Biochemist: Which surface of the target, an anti-sigma-factor antagonist protein from Gammaproteobacteria, does this antibody Fv cover?

The target sequence is: MGVKTQVNDGVVNIYIKGNFDISCYDDFNRTLNEHLDSASKFVIDLSETTYMDSSALGMLLLLREKTGGNPAKIEFTNVTPEVMNILKVAKFDQLFTIV

The starting antibody is: VH: EVQLVESGGGLVQPGRSLRLSCTASGFIFRDTLMDWVRQAPGKGLEWVAEIISFESVSHTEYAESVKGRFTISRDDSKSIVYLQMNSLRTEDTALYYCTRNKAIKVGGNSVLVMDVWGKGTTVTVSS VL: DIQMTQSPSSVSASVGDRVTITCRASQSVLSFLNWYQQKPGKAPKLLIYKASNLHSGVPSRFSGSGSGTDFTLTISSLQPEDFASYFCQQDATLLKTFGGGTKVEME

Predicted starting complex, target first:
Amino acid sequence: MGVKTQVNDGVVNIYIKGNFDISCYDDFNRTLNEHLDSASKFVIDLSETTYMDSSALGMLLLLREKTGGNPAKIEFTNVTPEVMNILKVAKFDQLFTIV
Amino acid sequence: EVQLVESGGGLVQPGRSLRLSCTASGFIFRDTLMDWVRQAPGKGLEWVAEIISFESVSHTEYAESVKGRFTISRDDSKSIVYLQMNSLRTEDTALYYCTRNKAIKVGGNSVLVMDVWGKGTTVTVSS
Amino acid sequence: DIQMTQSPSSVSASVGDRVTITCRASQSVLSFLNWYQQKPGKAPKLLIYKASNLHSGVPSRFSGSGSGTDFTLTISSLQPEDFASYFCQQDATLLKTFGGGTKVEME
């Protein structure tokens, strides 16, 4: 379970393994703040994310605010069907780019 | 005109509770980041709490000094932010400001600033 | 928590003086540092955001600089309306922290 970050050509790739919940909070926000000035885009890879709760959804609201509400700055990729359903129920597909 | 108006302050004894309200007008309140900041008499500013909401999802943060005792909440239908203050202590005595955090674009990203402040409501906790 | 230390806590100055206020963070806040002005009996007003950007309507005699842990607010030629308290505030973490403030008062 954890948060892993890779930076490639200004794109910040964030990988979340296991539960995306309050345990990811400090690592996720440290990565966000470290790269806000330099990132061209944040790509959040959820391929190994097994569950997502309301605290994770809240972290994503804050990320959106810190990136100025620009959906081109934030992309979700490799989203599993279960996590996709969580995002759609919350109407986060209206706020974010999901590839 | 963008306005924030706080209310609900008063004199209370230690250990008691008080609920502050902040009524917002002049902007789309839903989906905004809202904060409480306090200032003890003759002292500096201390951030207290923050809330952002979208649909049924909320994110809240608290200063360590109030965590577990204070709860920030909002009612988007009424454009009100609340601060429920439980187990009040004398060190909670302050003028409590409601503020709006707004993203300002800098380059390709943004920074959050407290661009609108209310006049504050005074809370006095004493025996 | 990131502690923000402002110095000096107060300064006595005259109209026309150059005033420099510093703000030091206990950990790097990168460039996520804002400055607010508060006149007696009034709510704070935003002056500078992200270390060096002047907010709309702020006179050009105000400037900000710094990154990481050390930041400076400068008033190049103090005006009568500049006698006030000034606060730095970091937004690099989830917990927002203000400095203790600097009171600029008439000599």

Structural biologist: It covers a mostly helical face, where a leucine-rich patch lies beside polar and charged residues. Every structure and binding effect we discuss is a computational prediction, not a measurement. Numbering runs sequentially along each chain, without an antibody scheme.

Biochemist: Give me a call on heavy-chain S110D: keep, cut, or indifferent?

Structural biologist: Cut; predicted binding worsens sharply. This CDR-H3 serine only grazes target Lys66, Thr67 and Gly68, and with aspartate the antibody cannot be placed reliably. A negative charge may be unwelcome near the carbonyls at the end of that target helix.

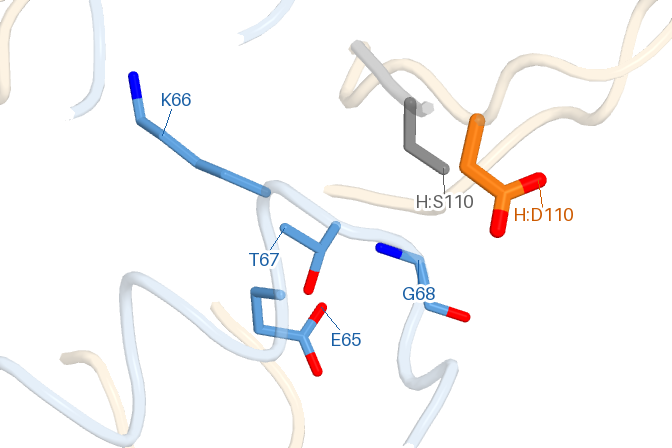
Heavy-chain S110D is overlaid on the parent pose near target Lys66, Thr67 and Gly68, with the old side chain gray, the new one orange and target residues blue. Dashes in these pictures mark polar contacts in a single prediction; the text counts only contacts that most of the models share.

Biochemist: Does heavy-chain I52L with light-chain F32Y and A92Y outperform the parent sequence?

Structural biologist: Yes, it is predicted to outperform. Light-chain Tyr32 keeps the phenylalanine's contact with target Leu36, while also resting against Asn33 and hydrogen bonding to its backbone. Light-chain Tyr92 retains a backbone hydrogen bond to target Asn33, packs against it and adds a backbone bond to Asn29. Heavy-chain Leu52 holds target Leu61 but loses Glu65, and light-chain Asp91 loses its backbone bond to target Lys66. The fuller fit around Asn33 may outweigh those losses, though no single mutation can take credit. All three enter the parent sequence.

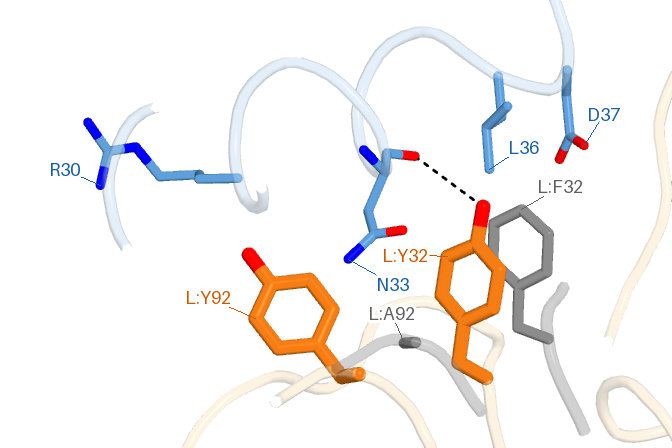
Light-chain F32Y and A92Y are shown with target Arg30, Asn33, Leu36 and Asp37.

Biochemist: Is the light-chain L94Y design predicted to be the better binder?

Structural biologist: No, it is predicted to be comparable. Leucine lies against target Tyr25, and tyrosine reaches Asn29 as well. The extra contact brings no clear benefit, so leucine stays.

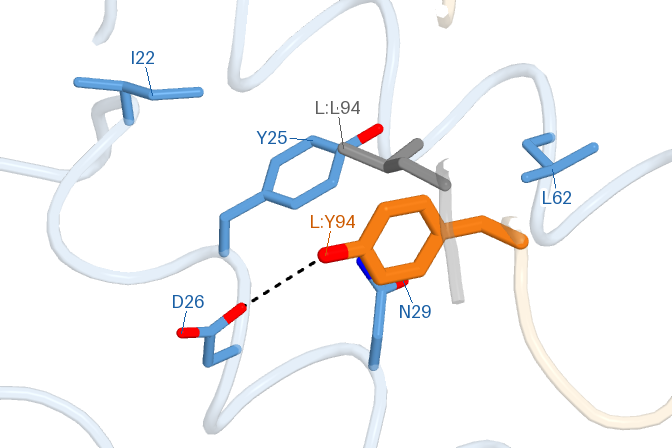
Light-chain L94Y is shown with target Tyr25, Asp26 and Asn29.

Biochemist: If I drop heavy-chain H59T from the panel, do I miss a better binder?

Structural biologist: No, drop it; computed binding declines. Histidine and threonine both sit against target Gly58, so the contacts don't explain the difference. The histidine ring may fill that space better.

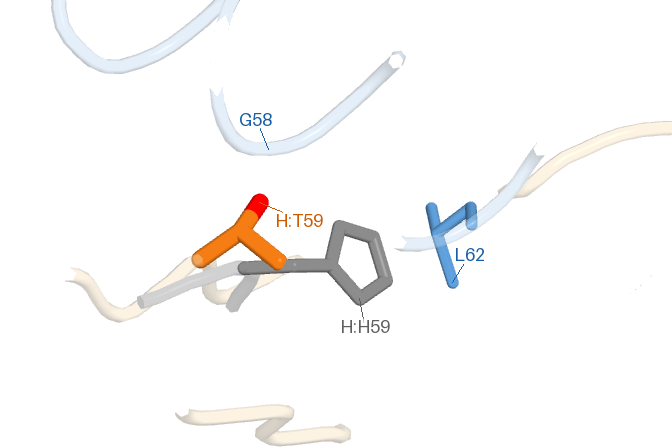
Heavy-chain H59T is shown with target Gly58 and Leu62.

Biochemist: Is there any cause for worry in combining heavy-chain N109H and S110A with light-chain L30S?

Structural biologist: Yes, binding is predicted to worsen greatly. Heavy-chain His109 keeps the contacts with target Leu36 and adds Asp37, but lacks asparagine's hydrogen bond to Lys73. Heavy-chain Ala110 loses the backbone bond that serine makes to target Lys66 in the current parent sequence. Light-chain Ser30 trades packing against target Glu34 for a hydrogen bond to Asp37. Any of these losses could matter, and none of the mutations is kept.

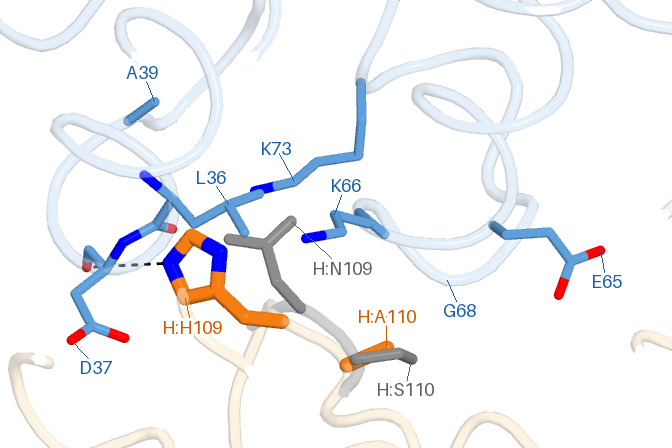
Heavy-chain N109H and S110A are shown with target Leu36, Asp37, Lys66 and Lys73.

Biochemist: What happens to binding with heavy-chain V57L plus light-chain D91L and T93N?

Structural biologist: It is expected to get much weaker. Heavy-chain Val57 nestles among target Leu57, Leu61 and Phe92, while light-chain Asp91 and Thr93 just brush target Lys66 and Asn29, respectively. The design has no dependable bound structure. Leucine might crowd the hydrophobic patch, but the three effects cannot be separated.

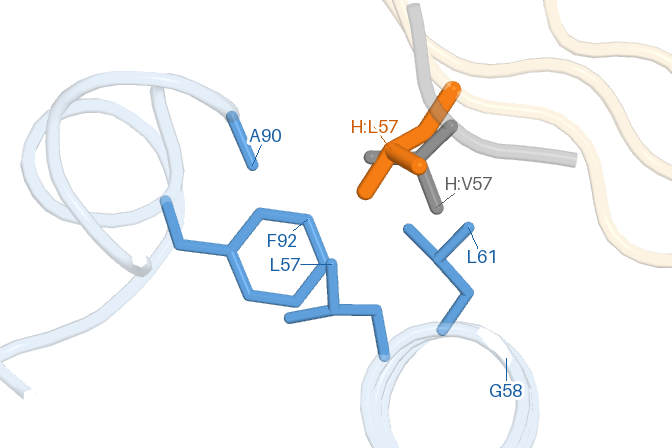
Heavy-chain V57L is shown with target Leu57, Leu61 and Phe92.

Biochemist: What's your call on heavy-chain S58P?

Structural biologist: Cut; modelled binding falls steeply. Serine only skims target Ser54 and Gly58, yet with proline no convincing complex emerges. Proline restricts the backbone and removes its amide hydrogen, which could distort CDR-H2.

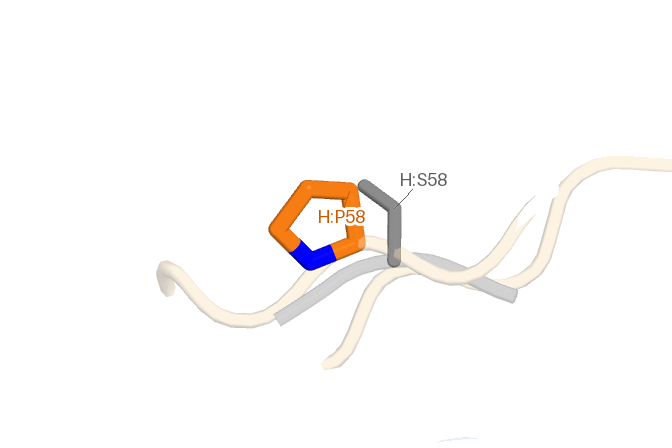
Heavy-chain S58P is shown with no target residue close enough to draw.

Biochemist: Does heavy-chain F54E outperform the parent sequence?

Structural biologist: No, it is predicted to underperform badly. Phenylalanine packs against target Leu61, Lys91, Phe92 and Leu95. Glutamate retains only the leucines, and neighbouring heavy-chain Glu55 loses its salt bridge to target Lys91. Despite the nearby lysine, this patch probably suits a hydrophobic ring, since burying a charge is costly.

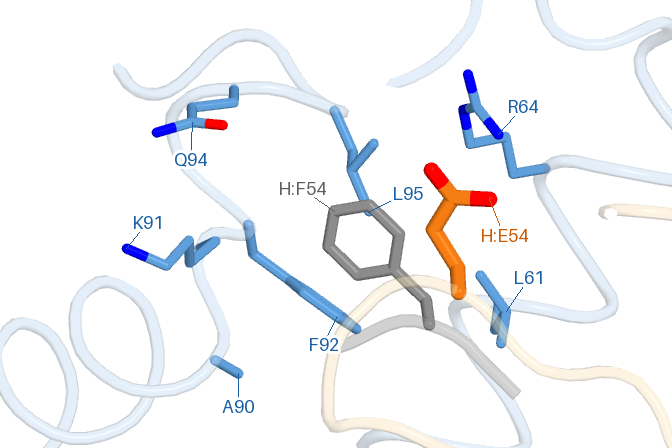
Heavy-chain F54E is shown with target Leu61, Lys91, Phe92 and Leu95.

Biochemist: Is the design with heavy-chain L33I, V57M and N109D predicted to bind better?

Structural biologist: No, it is predicted to be far worse. In the parent sequence, heavy-chain Leu33 makes no consistent target contact, Val57 occupies the hydrophobic patch, and Asn109 hydrogen bonds to target Lys73 and the Leu36 backbone. The new design's placement is too uncertain to show what fails. It does alter two positions changed in earlier poor combinations, which is suggestive but isolates neither.

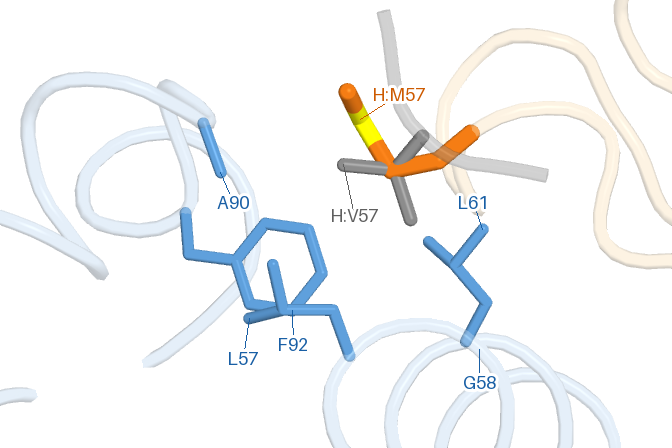
Heavy-chain V57M is overlaid on the parent pose near target Leu57, Leu61 and Phe92.

Biochemist: Would leaving out heavy-chain H59S mean missing a better binder?

Structural biologist: No, leave it out; predicted binding declines severely. Serine still meets target Gly58, and light-chain Asp91 even regains its backbone bond to target Lys66, so the contacts give no explanation. With threonine also falling short, I infer that histidine's size or shape matters.

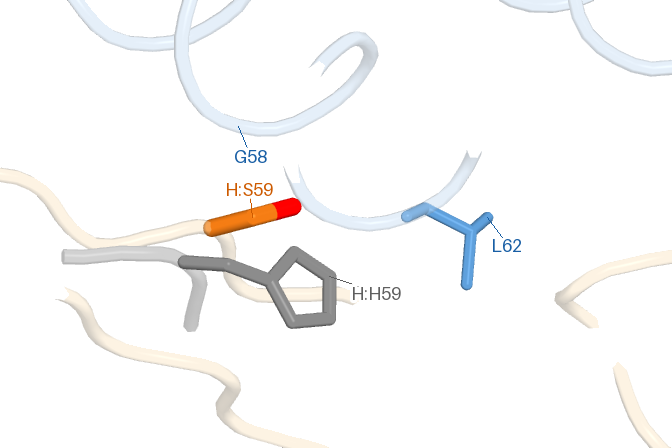
Heavy-chain H59S is shown with target Gly58 and Leu62.

Biochemist: Should I worry about heavy-chain L52W, or not?

Structural biologist: You should; binding is predicted to be much poorer. Leucine rests on target Leu61, whereas tryptophan leaves no trustworthy binding arrangement. Both isoleucine and leucine fit here, so the indole may simply be too bulky.

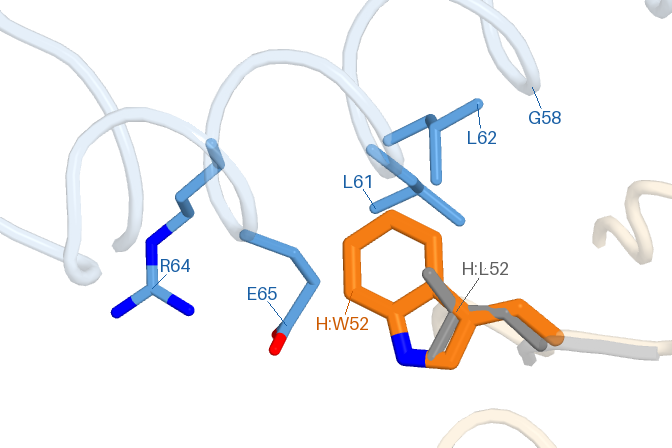
Heavy-chain L52W is overlaid on the parent pose near target Leu61, Leu62 and Glu65.

Biochemist: What happens if we go with heavy-chain S110G?

Structural biologist: Predicted binding improves. Glycine preserves serine's backbone-to-backbone hydrogen bond with target Lys66. Elsewhere, heavy-chain Lys105 gains contact with target Gly68, and light-chain Tyr32 loses contact with target Leu36. The loop may settle differently, though these shifts don't clearly explain the gain. Glycine joins the parent sequence.

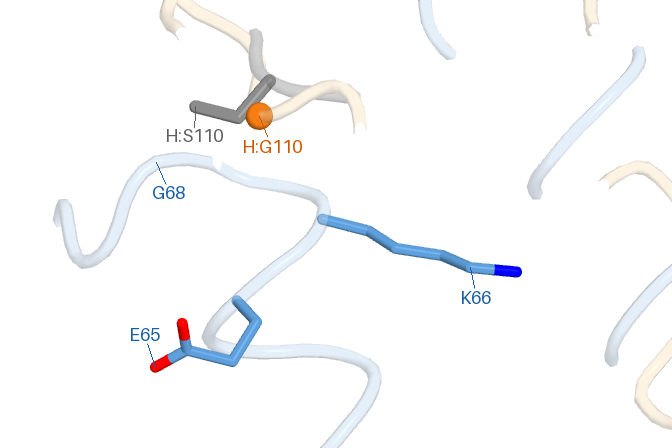
Heavy-chain S110G is shown with target Glu65, Lys66 and Gly68.

Biochemist: Keep, cut, or indifferent on heavy-chain N109R?

Structural biologist: Cut; computed binding is far worse. Asparagine packs against target Leu36 and hydrogen bonds to its backbone and to Lys73. With arginine, no reliable complex is predicted. A long, positive side chain plausibly fits poorly where a compact amide bridges a backbone and a lysine.

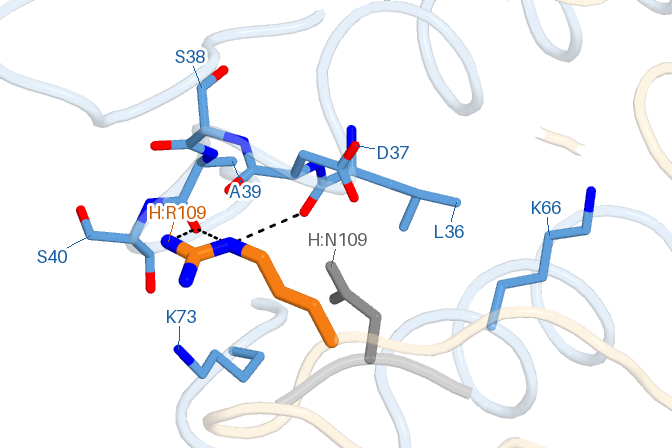
Heavy-chain N109R is shown with target Leu36, Asp37, Ala39 and Lys73.

Biochemist: Does heavy-chain E50Y beat the parent sequence at binding?

Structural biologist: No, it is predicted to trail by a wide margin. Glutamate has no persistent target contact, and tyrosine scarcely reaches target Leu62. Meanwhile, light-chain Tyr32 leaves target Asn33 for Leu36 and Asp37, and light-chain Asp91 recovers its backbone bond to target Lys66. The added ring may do its harm indirectly, by shifting how the light chain sits.

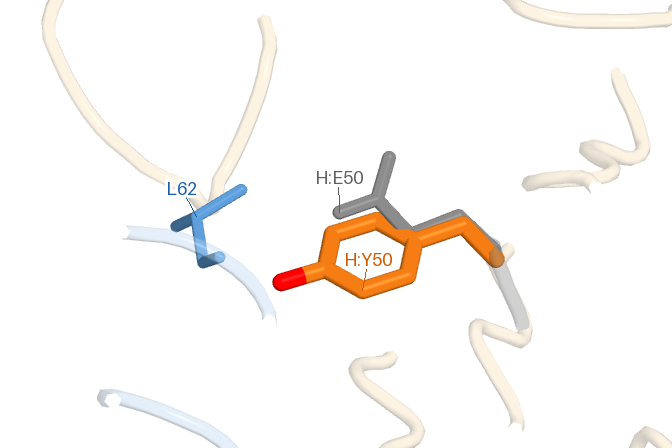
Heavy-chain E50Y is shown with target Leu62.

Biochemist: Do heavy-chain E55Y and S58G with light-chain Y32F make a better predicted binder?

Structural biologist: No, the prediction is much worse. In the parent sequence, heavy-chain Glu55 forms a salt bridge with target Lys91, heavy-chain Ser58 grazes target Gly58, and light-chain Tyr32 bonds to the backbone of target Asn33. This design cannot be positioned with confidence. Losing the charge or the tyrosine hydroxyl could be responsible, as could a looser loop.

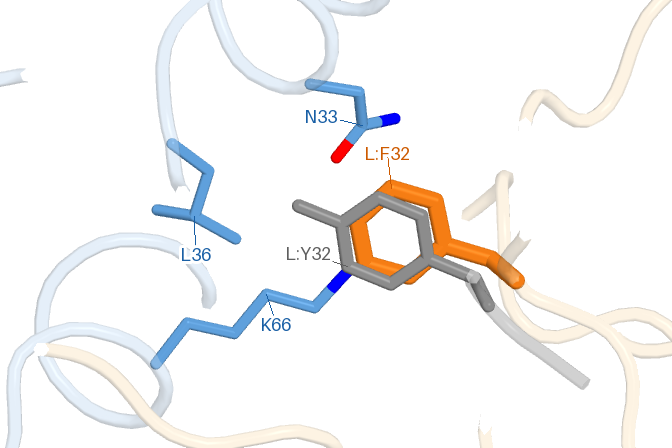
Light-chain Y32F is shown with target Asn33, Leu36 and Lys66.

Biochemist: If I drop heavy-chain G110Y, do I miss a better binder?

Structural biologist: Yes, keep it; it is predicted to bind better. Tyrosine retains glycine's backbone bond to target Lys66 and adds packing across Lys66, Thr67 and Gly68. Heavy-chain Lys105 gives up target Gly68, but heavy-chain Leu52 gains target Leu62, the heavy-chain Gly108 backbone bonds to target Lys73, and heavy-chain Asn109 bonds to the backbone of target Ala39. The neutral ring probably covers the helix end without the penalty of aspartate's charge.

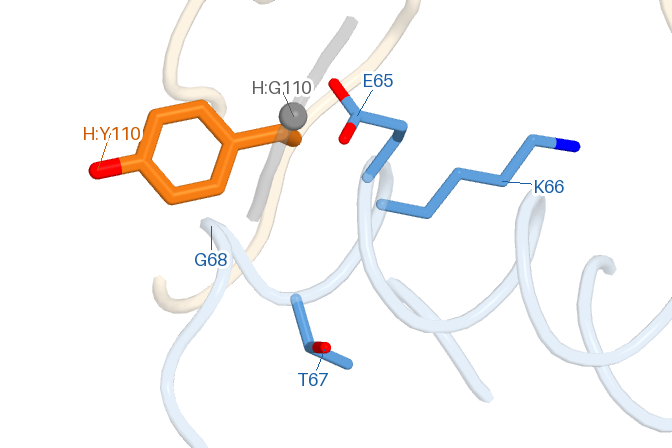
Heavy-chain G110Y is shown with target Glu65, Lys66, Thr67 and Gly68.

Biochemist: Which design comes out best overall?

Structural biologist: That one, which is predicted to bind far better than the starting antibody. It carries heavy-chain I52L and S110Y with light-chain F32Y and A92Y.

Its sequence is: VH: EVQLVESGGGLVQPGRSLRLSCTASGFIFRDTLMDWVRQAPGKGLEWVAEILSFESVSHTEYAESVKGRFTISRDDSKSIVYLQMNSLRTEDTALYYCTRNKAIKVGGNYVLVMDVWGKGTTVTVSS VL: DIQMTQSPSSVSASVGDRVTITCRASQSVLSYLNWYQQKPGKAPKLLIYKASNLHSGVPSRFSGSGSGTDFTLTISSLQPEDFASYFCQQDYTLLKTFGGGTKVEME

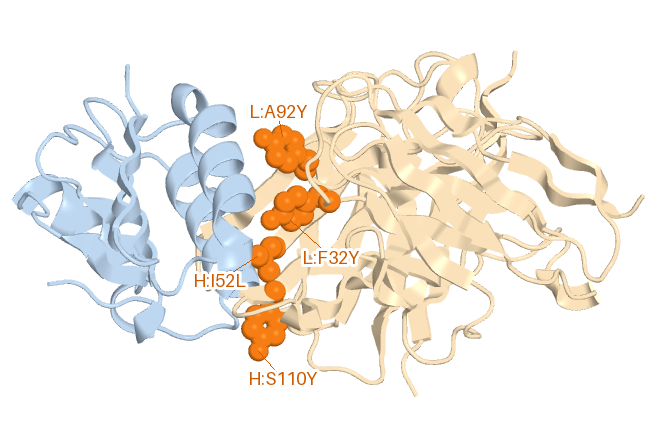
The whole final complex is shown with the target pale blue, the antibody pale orange and side chains that differ from the start as orange spheres.

Biochemist: So what does this target want from a binder?

Structural biologist: The predictions favor hydrophobic coverage around target Leu61 and Phe92, supplied by aromatic heavy-chain Phe54 and modestly sized Leu52 and Val57. Beside these, heavy-chain His59 fares better than the smaller replacements, and acidic heavy-chain Glu55 pairs with target Lys91.

In CDR-H3, they favor the compact amide of heavy-chain Asn109 between target Leu36 and Lys73, and the ring of heavy-chain Tyr110 over target Lys66 to Gly68. Light-chain Tyr32 and Tyr92 provide packing and hydrogen bonds around target Asn33, although their benefit is seen only together with heavy-chain Leu52.

In the heavy chain, the predictions argue against negative charge at 54 or 110, arginine at 109, proline at 58, and large aromatic rings at 50 or 52. Even positions with little direct target contact call for care.